The nanobody covered a helical stretch of its target, the loop that follows it and the start of a strand, a surface where leucine, isoleucine and proline side chains lie among charged residues. The target was an ABM domain-containing protein from unclassified Candidatus Aminicenantes. All structures and effects on binding described here were computed, not measured.

Target sequence: MNLRVGRRTGFMIPNPADTKNPSKTRGENMFARVTTLPFLVEKYDEGVRIFKESVVPAAKAQKGFRAAFLLGNRKDGRGLALTFWDDEASAVANEENLYYQEQLIKFLPNFTSDPIREGFEVVVEAR

Starting nanobody: QVQLQESGGGLVQAGGSLRLSCAVSGSTSNIISVGWYRQAPGKQREFVASIRSNGRTDYRDSVKGRFTISRDNAKNTVYLQMNSLKPEDTAVYYCNAFSQYSGPVDYFKIYWGQGTQVTVSS

The predicted pose of the binder on its target:
């Protein structure tokens, strides 16, 4: 019996039994990984090719994958890889010892400098 | 810092074999992969093989079945056994180490050796 139980709190008439609807993904903002890909300008197209042909399929095979983007500036070779995951736990599990590193080693001859990676909670999403 | 010293290159006839060695020294505890890349004259440096810290190996398609990467952790040395060599395998072979320093921001470091020449005559 779910009488008087609503999905909101604070506004119910004398018998409000509102509780938050539990879901399997409490605190379920997406998690983003952002990696610098500092390509040599003359190797920019090769870097894009590697991302498209190797990184994307490998990422899509990982549990919790949501999306991937490669941002690039052709004038100076800067790339920025963005991958999005169901949650931080999914991203951590999919880093289980080498999916990410397996992909990154394919770029090493194309880089001008060392890459850096950061993780972020996605706090606002608009489409 | 990580230092890499390659050895074992040379001149060999097609069909022959060579074993390359990469001695790894310095701060080795954060290395996540050691690998071999090669560069022929006028060509871009290309991936050949890698061995990761968990023991997994990866190969360029054109060398699968002919080349084997391995490591000896006691000697901090990574080997590339090259069998059935072809003239198109002629290149300078470079050892690479790739380190990861995890934290609130992950930093990576890329190390290259000086290279060893492999020449395969027909």
């Amino acid at each position: 019996m779910n009488l008087r139980v609503g999905r909101r709190t604070g506004f119910m008439i004398p018998n409000p039994a509102d509780t938050k609807n539990p879901s399997k993904t409490r605190g379920e903002n997406m998690f983003a990984r952002v990696t610098t890909l500092p390509f040599l300008v003359e190797k920019y197209d090769e870097g894009v090719r590697i991302f498209k042909e190797s990184v994307v399929p490998a990422a899509k095979a990982q549990k919790g994958f949501r999306a991937a983007f490669l941002l690039g500036n052709r004038k100076d070779g800067r790339g920025l890889a963005l991958t999005f995951w169901d949650d931080e736990a999914s991203a951590v599990a999919n880093e289980e010892n080498l999916y990410y590193q397996e992909q990154l080693i394919k770029f090493l001859p194309n880089f001008t400098s060392d890459p850096i990676r950061e993780g972020f909670e996605v706090v606002v999403e608009a489409r | 810092q990580v230092q890499l010293q390659e050895s074992g290159g040379g001149l060999v006839q097609a069909g022959g074999s060579l074993r390359l060695s990469c001695a790894v020294s310095g701060s080795t505890s954060n290395i996540i992969s050691v690998g071999w890349y090669r560069q022929a004259p006028g060509k871009q440096r290309e991936f050949v093989a890698s061995i990761r810290s968990n023991g997994r190996t990866d190969y360029r398609d054109s060398v699968k079945g002919r080349f084997t990467i391995s490591r000896d952790n006691a000697k901090n040395t990574v080997y590339l056994q090259m069998n059935s060599l072809k003239p198109e395998d002629t290149a300078v072979y470079y050892c690479n180490a790739f380190s990861q320093y995890s934290g609130p921001v992950d930093y990576f470091k890329i190390y290259w050796g000086q290279g060893t020449q492999v020449t395969v005559s027909s």

Residues are numbered sequentially along each chain, not by an antibody scheme. In the starting model, the binder's CDR3 ran alongside target residues Asp114 to Glu118 and reached the helix at Leu104 and Leu108. CDR2 faced target Leu98 and Glu102, while the framework met target Pro109. Each mutant was built on and compared with the template, meaning the best design up to that point.

F98A, F108Y and K109N together were predicted to diminish binding sharply. In the template, binder Phe98 had rested on target Leu104, Ile105 and Leu108, binder Phe108 had lain against target Tyr100, Leu104, Pro115 and Arg117, and binder Lys109 had formed a salt bridge with target Asp114. The mutant could not be placed reliably, and the loss could not be assigned to any one of these CDR3 changes.

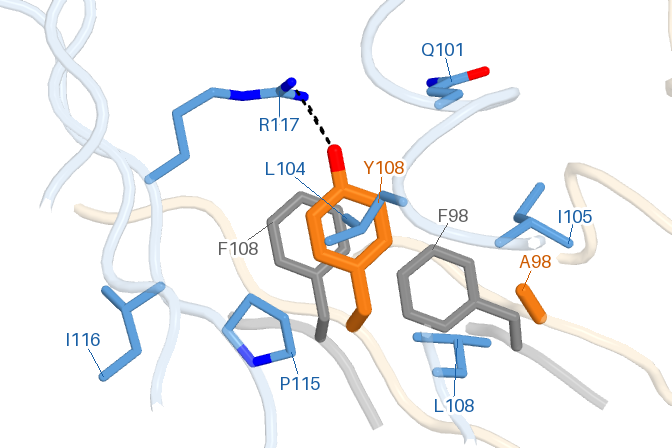
F108Y and F98A, with old side chains in gray, new ones in orange, and target residues including Leu104, Ile105, Leu108 and Pro115 in blue. Only one of the repeated predictions is pictured each time, with dashes for its possible hydrogen bonds; a bond that most other predictions lack is treated as absent in the text.

F108M alone was computed to be strongly unfavorable. Methionine still reached target Leu104 and Pro115, but the contacts with Tyr100 and Arg117 disappeared, as did the backbone hydrogen bond to Pro115. Being nonpolar was apparently not enough: a flat, rigid ring may both fill this site and hold the CDR3 backbone in register.

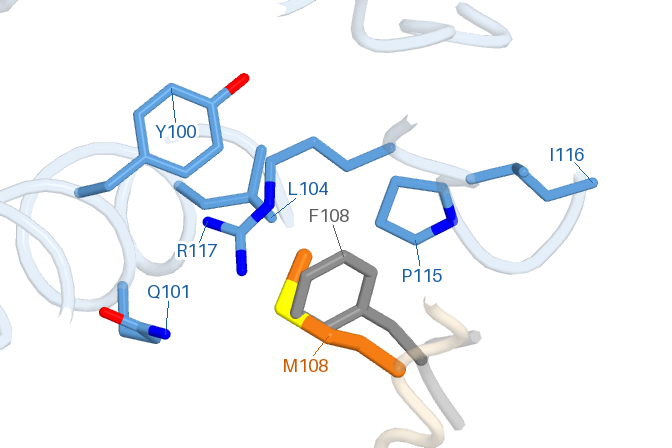
F108M among target Tyr100, Leu104, Pro115 and Arg117.

With V105W in CDR3, predicted binding was reduced. Valine had leaned on target Glu118, whereas tryptophan found no lasting partner, and the nanobody shifted. Binder Phe98 gained contact with target Pro115, but binder Asp106 lost its salt bridge to target Arg117, and contacts with target Ile116 and Phe111 lapsed. The indole was probably too bulky to lie along the strand.

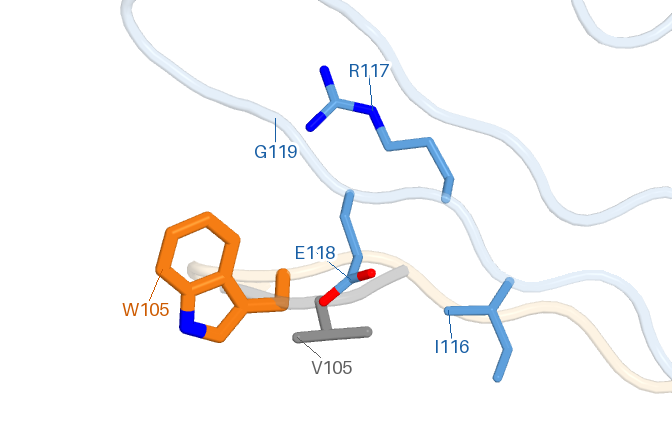
V105W beside target Ile116, Arg117 and Glu118.

The combination of Q100L, F108W and I110H greatly reduced predicted binding. Binder Gln100 had hydrogen-bonded to target Gln101, and binder Ile110 had nestled against target Leu108, Phe111 and Pro115. No dependable bound arrangement emerged. Removing a polar partner, enlarging the ring at binder position 108 and putting histidine on a nonpolar patch could each have contributed.

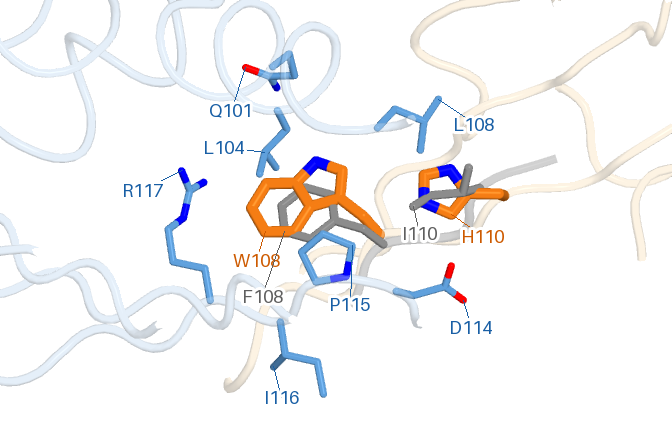
F108W and I110H near target Leu104, Leu108, Asp114 and Pro115.

F98L was predicted to boost binding. The binder's new leucine kept target Leu104 and Leu108 and let go of Ile105. Binder Arg52 gained a hydrogen bond to the backbone of the target's own Leu98, although binder Arg52 and Arg56 lost their salt bridges to target Glu102, and binder Ile110 parted from target Phe111. A smaller hydrophobic side chain may have seated better on the helix, though the contacts alone did not explain the gain. This mutant became the template.

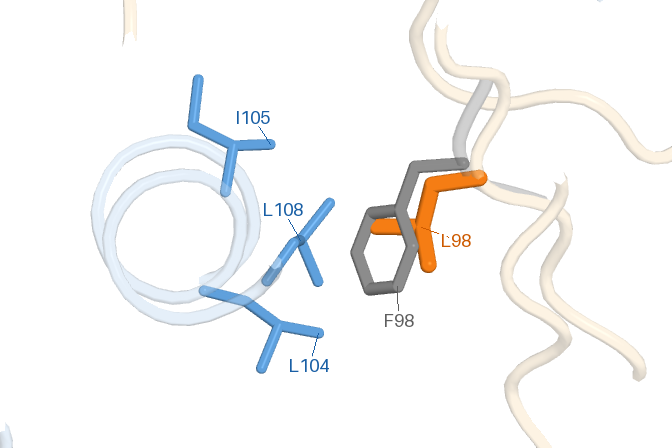
F98L against target Leu104, Ile105 and Leu108.

A mutant carrying I31R, S50F and Y107D was computed to be highly unfavorable. Binder Ile31 had made no persistent contact, Ser50 had only grazed target Ile105, and binder Tyr107 had covered target Ile116. The complex was too uncertain to show new contacts, leaving both added bulk and added charge as possible causes.

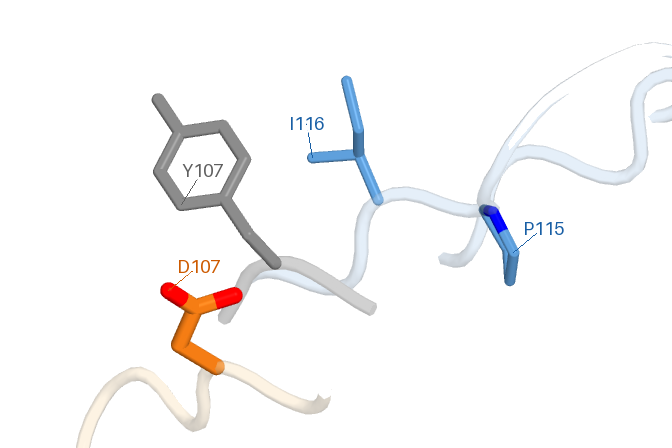
Y107D beside target Pro115 and Ile116.

Y107R left predicted binding essentially unchanged. Where tyrosine had lain on target Ile116, arginine only brushed Pro115 and Ile116, which suggested that the ring's packing contributed little. The template kept its tyrosine.

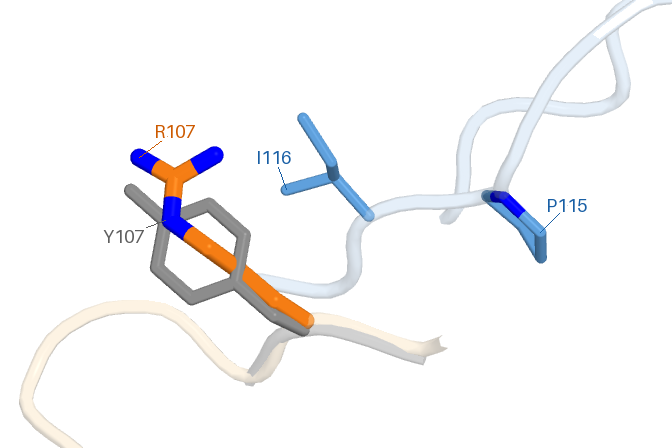
Y107R beside target Pro115 and Ile116.

Predicted binding was much reduced by S33W, D106Y and F108Y. Binder Trp33 gained packing against target Ile105 and Leu108. Binder Tyr106 met target Glu95 and kept the backbone hydrogen bond to Arg117, but could not replace the aspartate's salt bridge. Binder Tyr108 lacked the contact with target Tyr100, and framework and CDR2 contacts also fell away. The added aromatic surface apparently did not compensate, though no single change could be blamed.

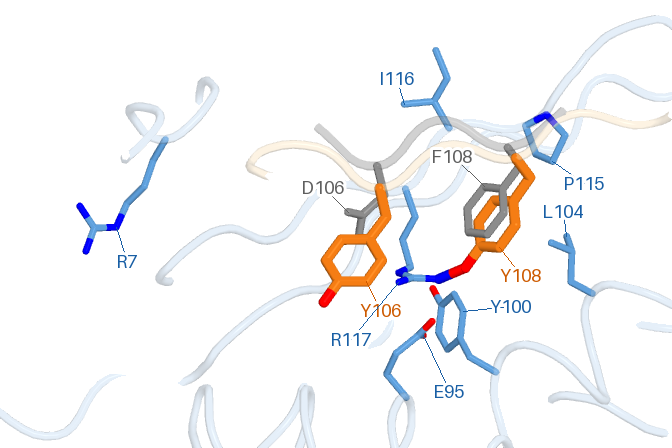
F108Y and D106Y with target Glu95, Tyr100, Leu104, Pro115 and Arg117.

S102E in CDR3 was computed to be about neutral. Serine had had no regular partner, and glutamate formed a salt bridge with target Arg7. Binder Arg56 gained a hydrogen bond to the backbone of target Asn97, while binder Gln100 lost one to target Glu95 and binder Phe108 drew away from target Arg117. Gains and losses may have cancelled, and the change was not kept.

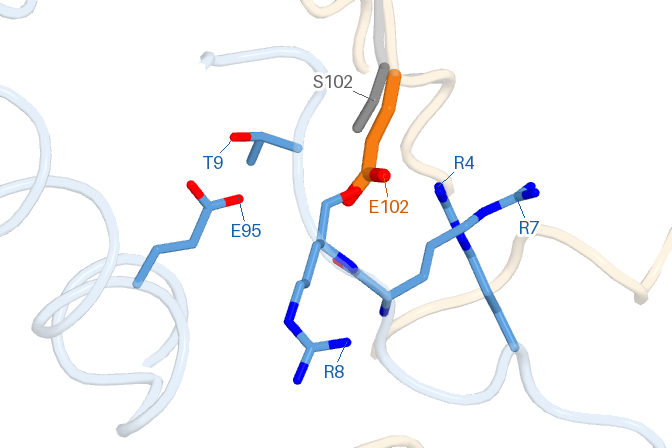
S102E near target Arg4, Arg7 and Glu95.

The change I110Q was predicted to diminish binding severely. Glutamine retained target Leu108 and the hydrogen bond from its backbone to Asp114, but lost Pro115. The nanobody moved, restoring the salt bridge from binder Arg56 to target Glu102 while separating binder Phe108 from target Tyr100 and binder Gln100 from target Glu95. A polar amide seemed a poor match for this hydrophobic patch.

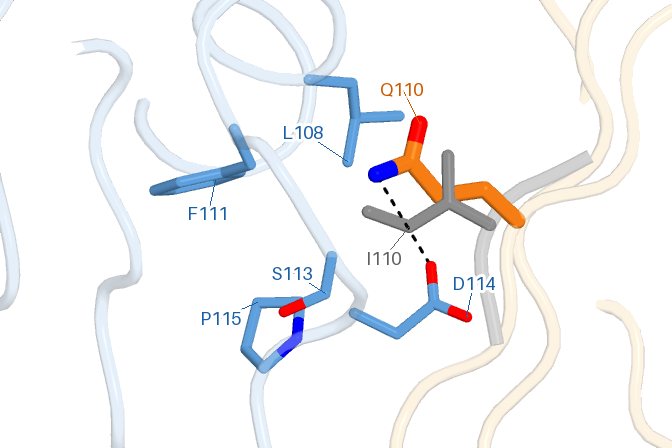
I110Q among target Leu108, Phe111, Asp114 and Pro115.

After I32T in CDR1, predicted binding stayed about the same. Threonine made only glancing contact with target Gln101, on which isoleucine had rested, but binder Gln100 picked up a hydrogen bond to that residue. Binder Arg52 traded its bond to the target Leu98 backbone for packing against Glu102. This polar edge appeared tolerant of small rearrangements, and the template stood.

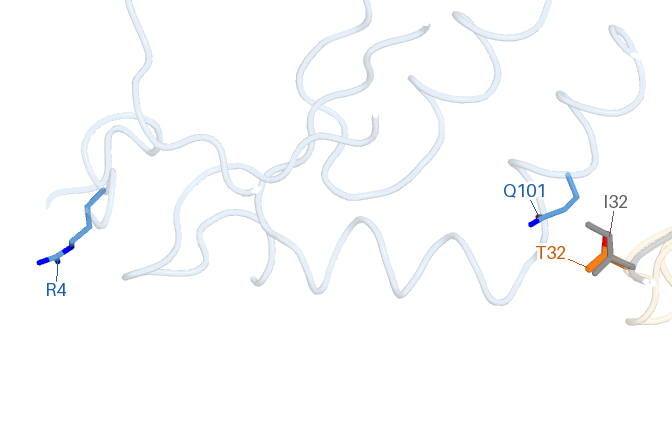
I32T with target Arg4 and Gln101.

Introducing S53P, S102R and Y107R improved predicted binding. Binder Arg102 formed a salt bridge with target Glu95, despite lying near the positive Arg117. Binder Pro53, like the serine before it, stayed clear of the target, and binder Arg107 only skimmed it. Binder Arg56 replaced Asn54 against target Leu98, and binder Phe108 lost target Arg117. Since Y107R alone had been neutral, the new ion pair or a stiffer CDR2 was a plausible cause, but neither was isolated. All three changes entered the template.

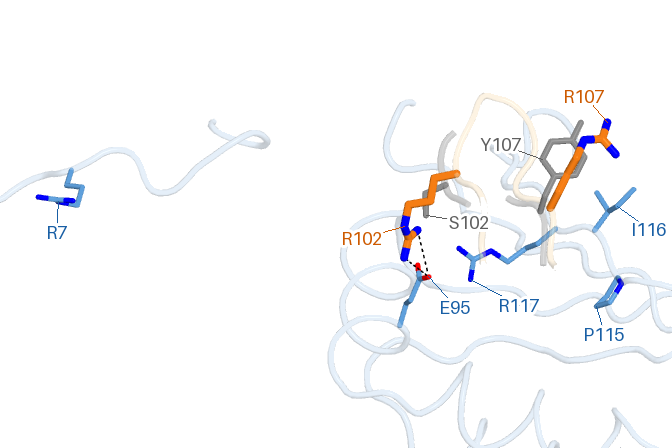
S102R and Y107R near target Glu95, Pro115, Ile116 and Arg117.

L98S in the binder was computed to be very unfavorable. Leucine had been seated on target Leu104 and Leu108, whereas serine scarcely reached Ile105 and Leu108. The framework contacts also rearranged: binder Tyr37 moved its hydrogen bond from the backbone of target Ile105 to that of Lys106, and binder Arg45 left target Pro109. Although leucine had outdone phenylalanine here, the position apparently still needed nonpolar bulk.

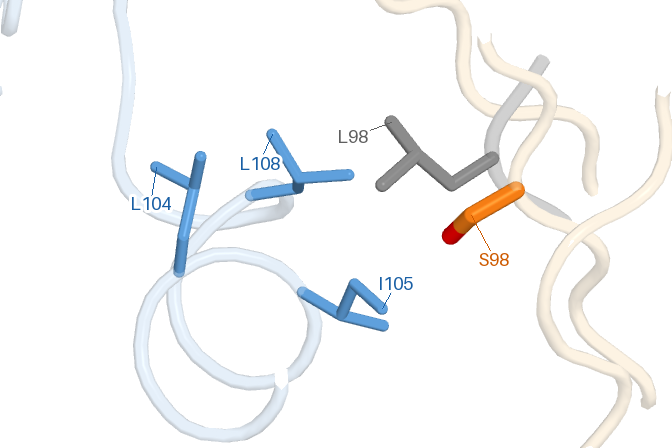
L98S facing target Leu104, Ile105 and Leu108.

Together, N54E, R56N and R107I were predicted to diminish binding. Binder Asn56 still touched target Leu98 but lacked the arginine's salt bridge to Glu102, present again in this template, and its hydrogen bond to the Asn97 backbone. Binder positions 54 and 107 remained marginal. Making CDR2 more negative near a target glutamate was a likely cost, although the changes were not tested separately.

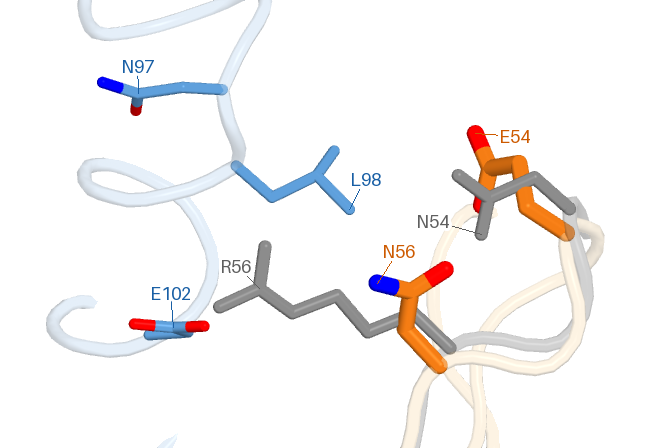
R56N and N54E near target Asn97, Leu98 and Glu102.

V105D reduced predicted binding. Aspartate lay against target Ile116 and Glu118 just as valine had in this template, but brought a negative charge close to that of Glu118, making repulsion the probable cause. Taken with V105W, this pointed to a preference for a compact, uncharged side chain.

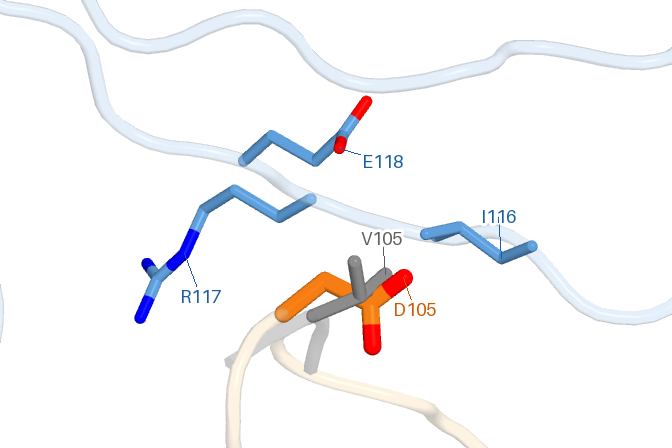
V105D alongside target Ile116, Arg117 and Glu118.

For I110K, the computed effect was strongly unfavorable. Lysine kept target Leu108 and added a salt bridge to Asp114 and a hydrogen bond to the Phe111 backbone. However, the isoleucine's packing against target Phe111 and Pro115 was gone, and binder Phe108 again lost target Tyr100. As with glutamine, the hydrophobic fit seemed to matter more than the contacts gained, here or elsewhere.

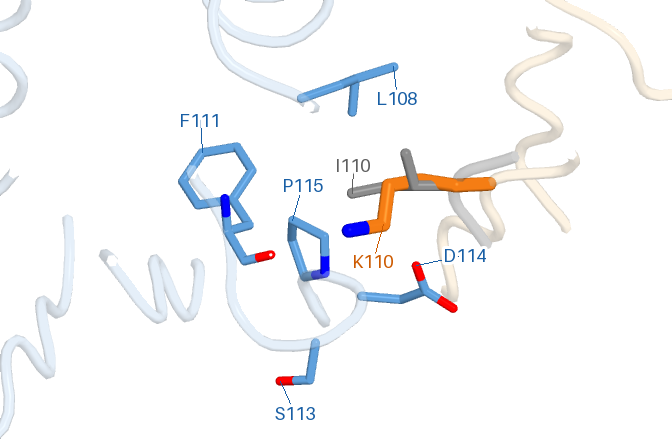
I110K among target Leu108, Phe111, Asp114 and Pro115.

Combining R102L, F108L and I110L was predicted to diminish binding greatly. The changes removed the charge that had paired with target Glu95, took away the ring against Tyr100, Leu104 and Pro115, and reshaped the side chain on Leu108 and Phe111. No trustworthy complex was obtained, so the cost of each leucine remained unknown.

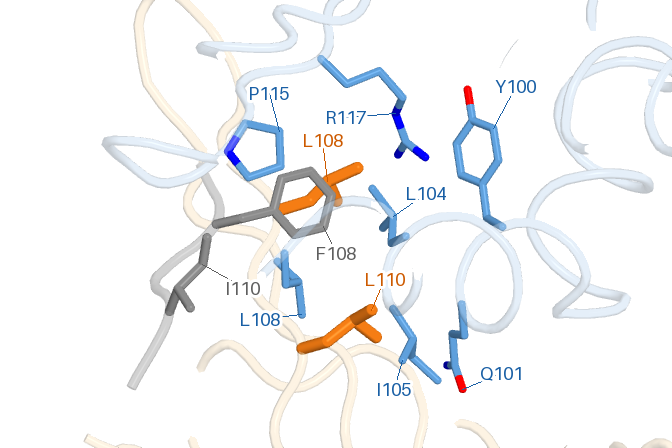
F108L and I110L with target Tyr100, Leu104, Leu108 and Pro115.

R52F in CDR2 was computed to be favorable. In the template, arginine had only hovered at target Leu98, Gln101 and Glu102. Phenylalanine settled against all of them and Ile105 as well, while binder Gln44 lost target Lys43. The ring probably suited a surface made of aliphatic side chains and the carbon stems of polar ones. The change was kept.

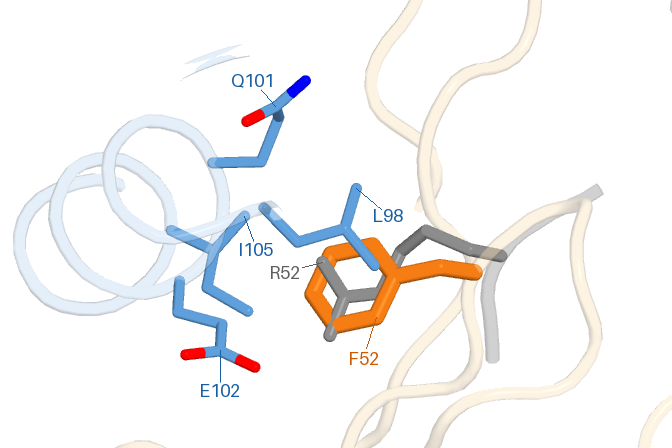
R52F against target Leu98, Gln101, Glu102 and Ile105.

That mutant was the best design overall. It carried R52F, S53P, F98L, S102R and Y107R, its interface was modelled with confidence, and its predicted binding was greatly improved over the starting nanobody.

Final nanobody: QVQLQESGGGLVQAGGSLRLSCAVSGSTSNIISVGWYRQAPGKQREFVASIFPNGRTDYRDSVKGRFTISRDNAKNTVYLQMNSLKPEDTAVYYCNALSQYRGPVDRFKIYWGQGTQVTVSS

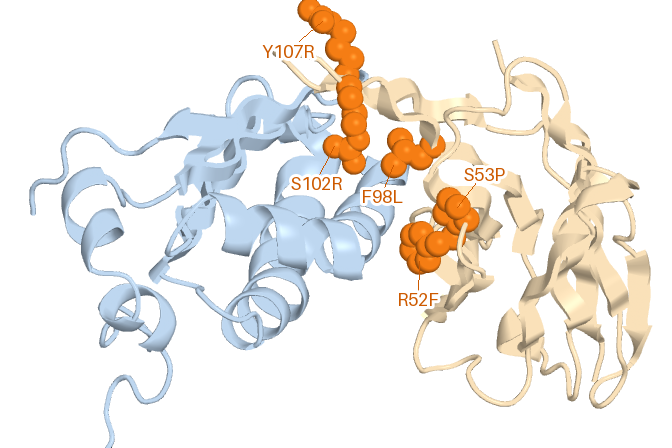
The whole final complex, with the target in pale blue, the binder in pale orange and the side chains that differ from the start as orange spheres.

Against this target, the predictions favored a closely fitted hydrophobic core in CDR3: leucine at binder position 98 on target Leu104 and Leu108, phenylalanine at 108 among target Tyr100, Leu104 and Pro115, and isoleucine at 110 on target Leu108, Phe111 and Pro115. Phenylalanine at binder position 52 extended that packing along the helix. Framework residues Tyr37, Arg45, Phe47 and Trp112 covered the area around target Ile105 and Pro109, though they were never varied.

Around the core, the favored design made backbone hydrogen bonds to target Pro115 and Arg117 and matched charges, pairing binder Arg56, Arg102, Asp106 and Lys109 with target Glu102, Glu95, Arg117 and Asp114, respectively. The separate worth of those salt bridges was not established. Binder positions 32, 102 and 107 tolerated the single changes tried, while 105 did best with a compact, neutral valine. The predictions argued against a small polar residue at binder position 98, a flexible chain in place of the ring at 108, polar or charged side chains at 110 even when they add a salt bridge, and bulk or negative charge beside target Glu118.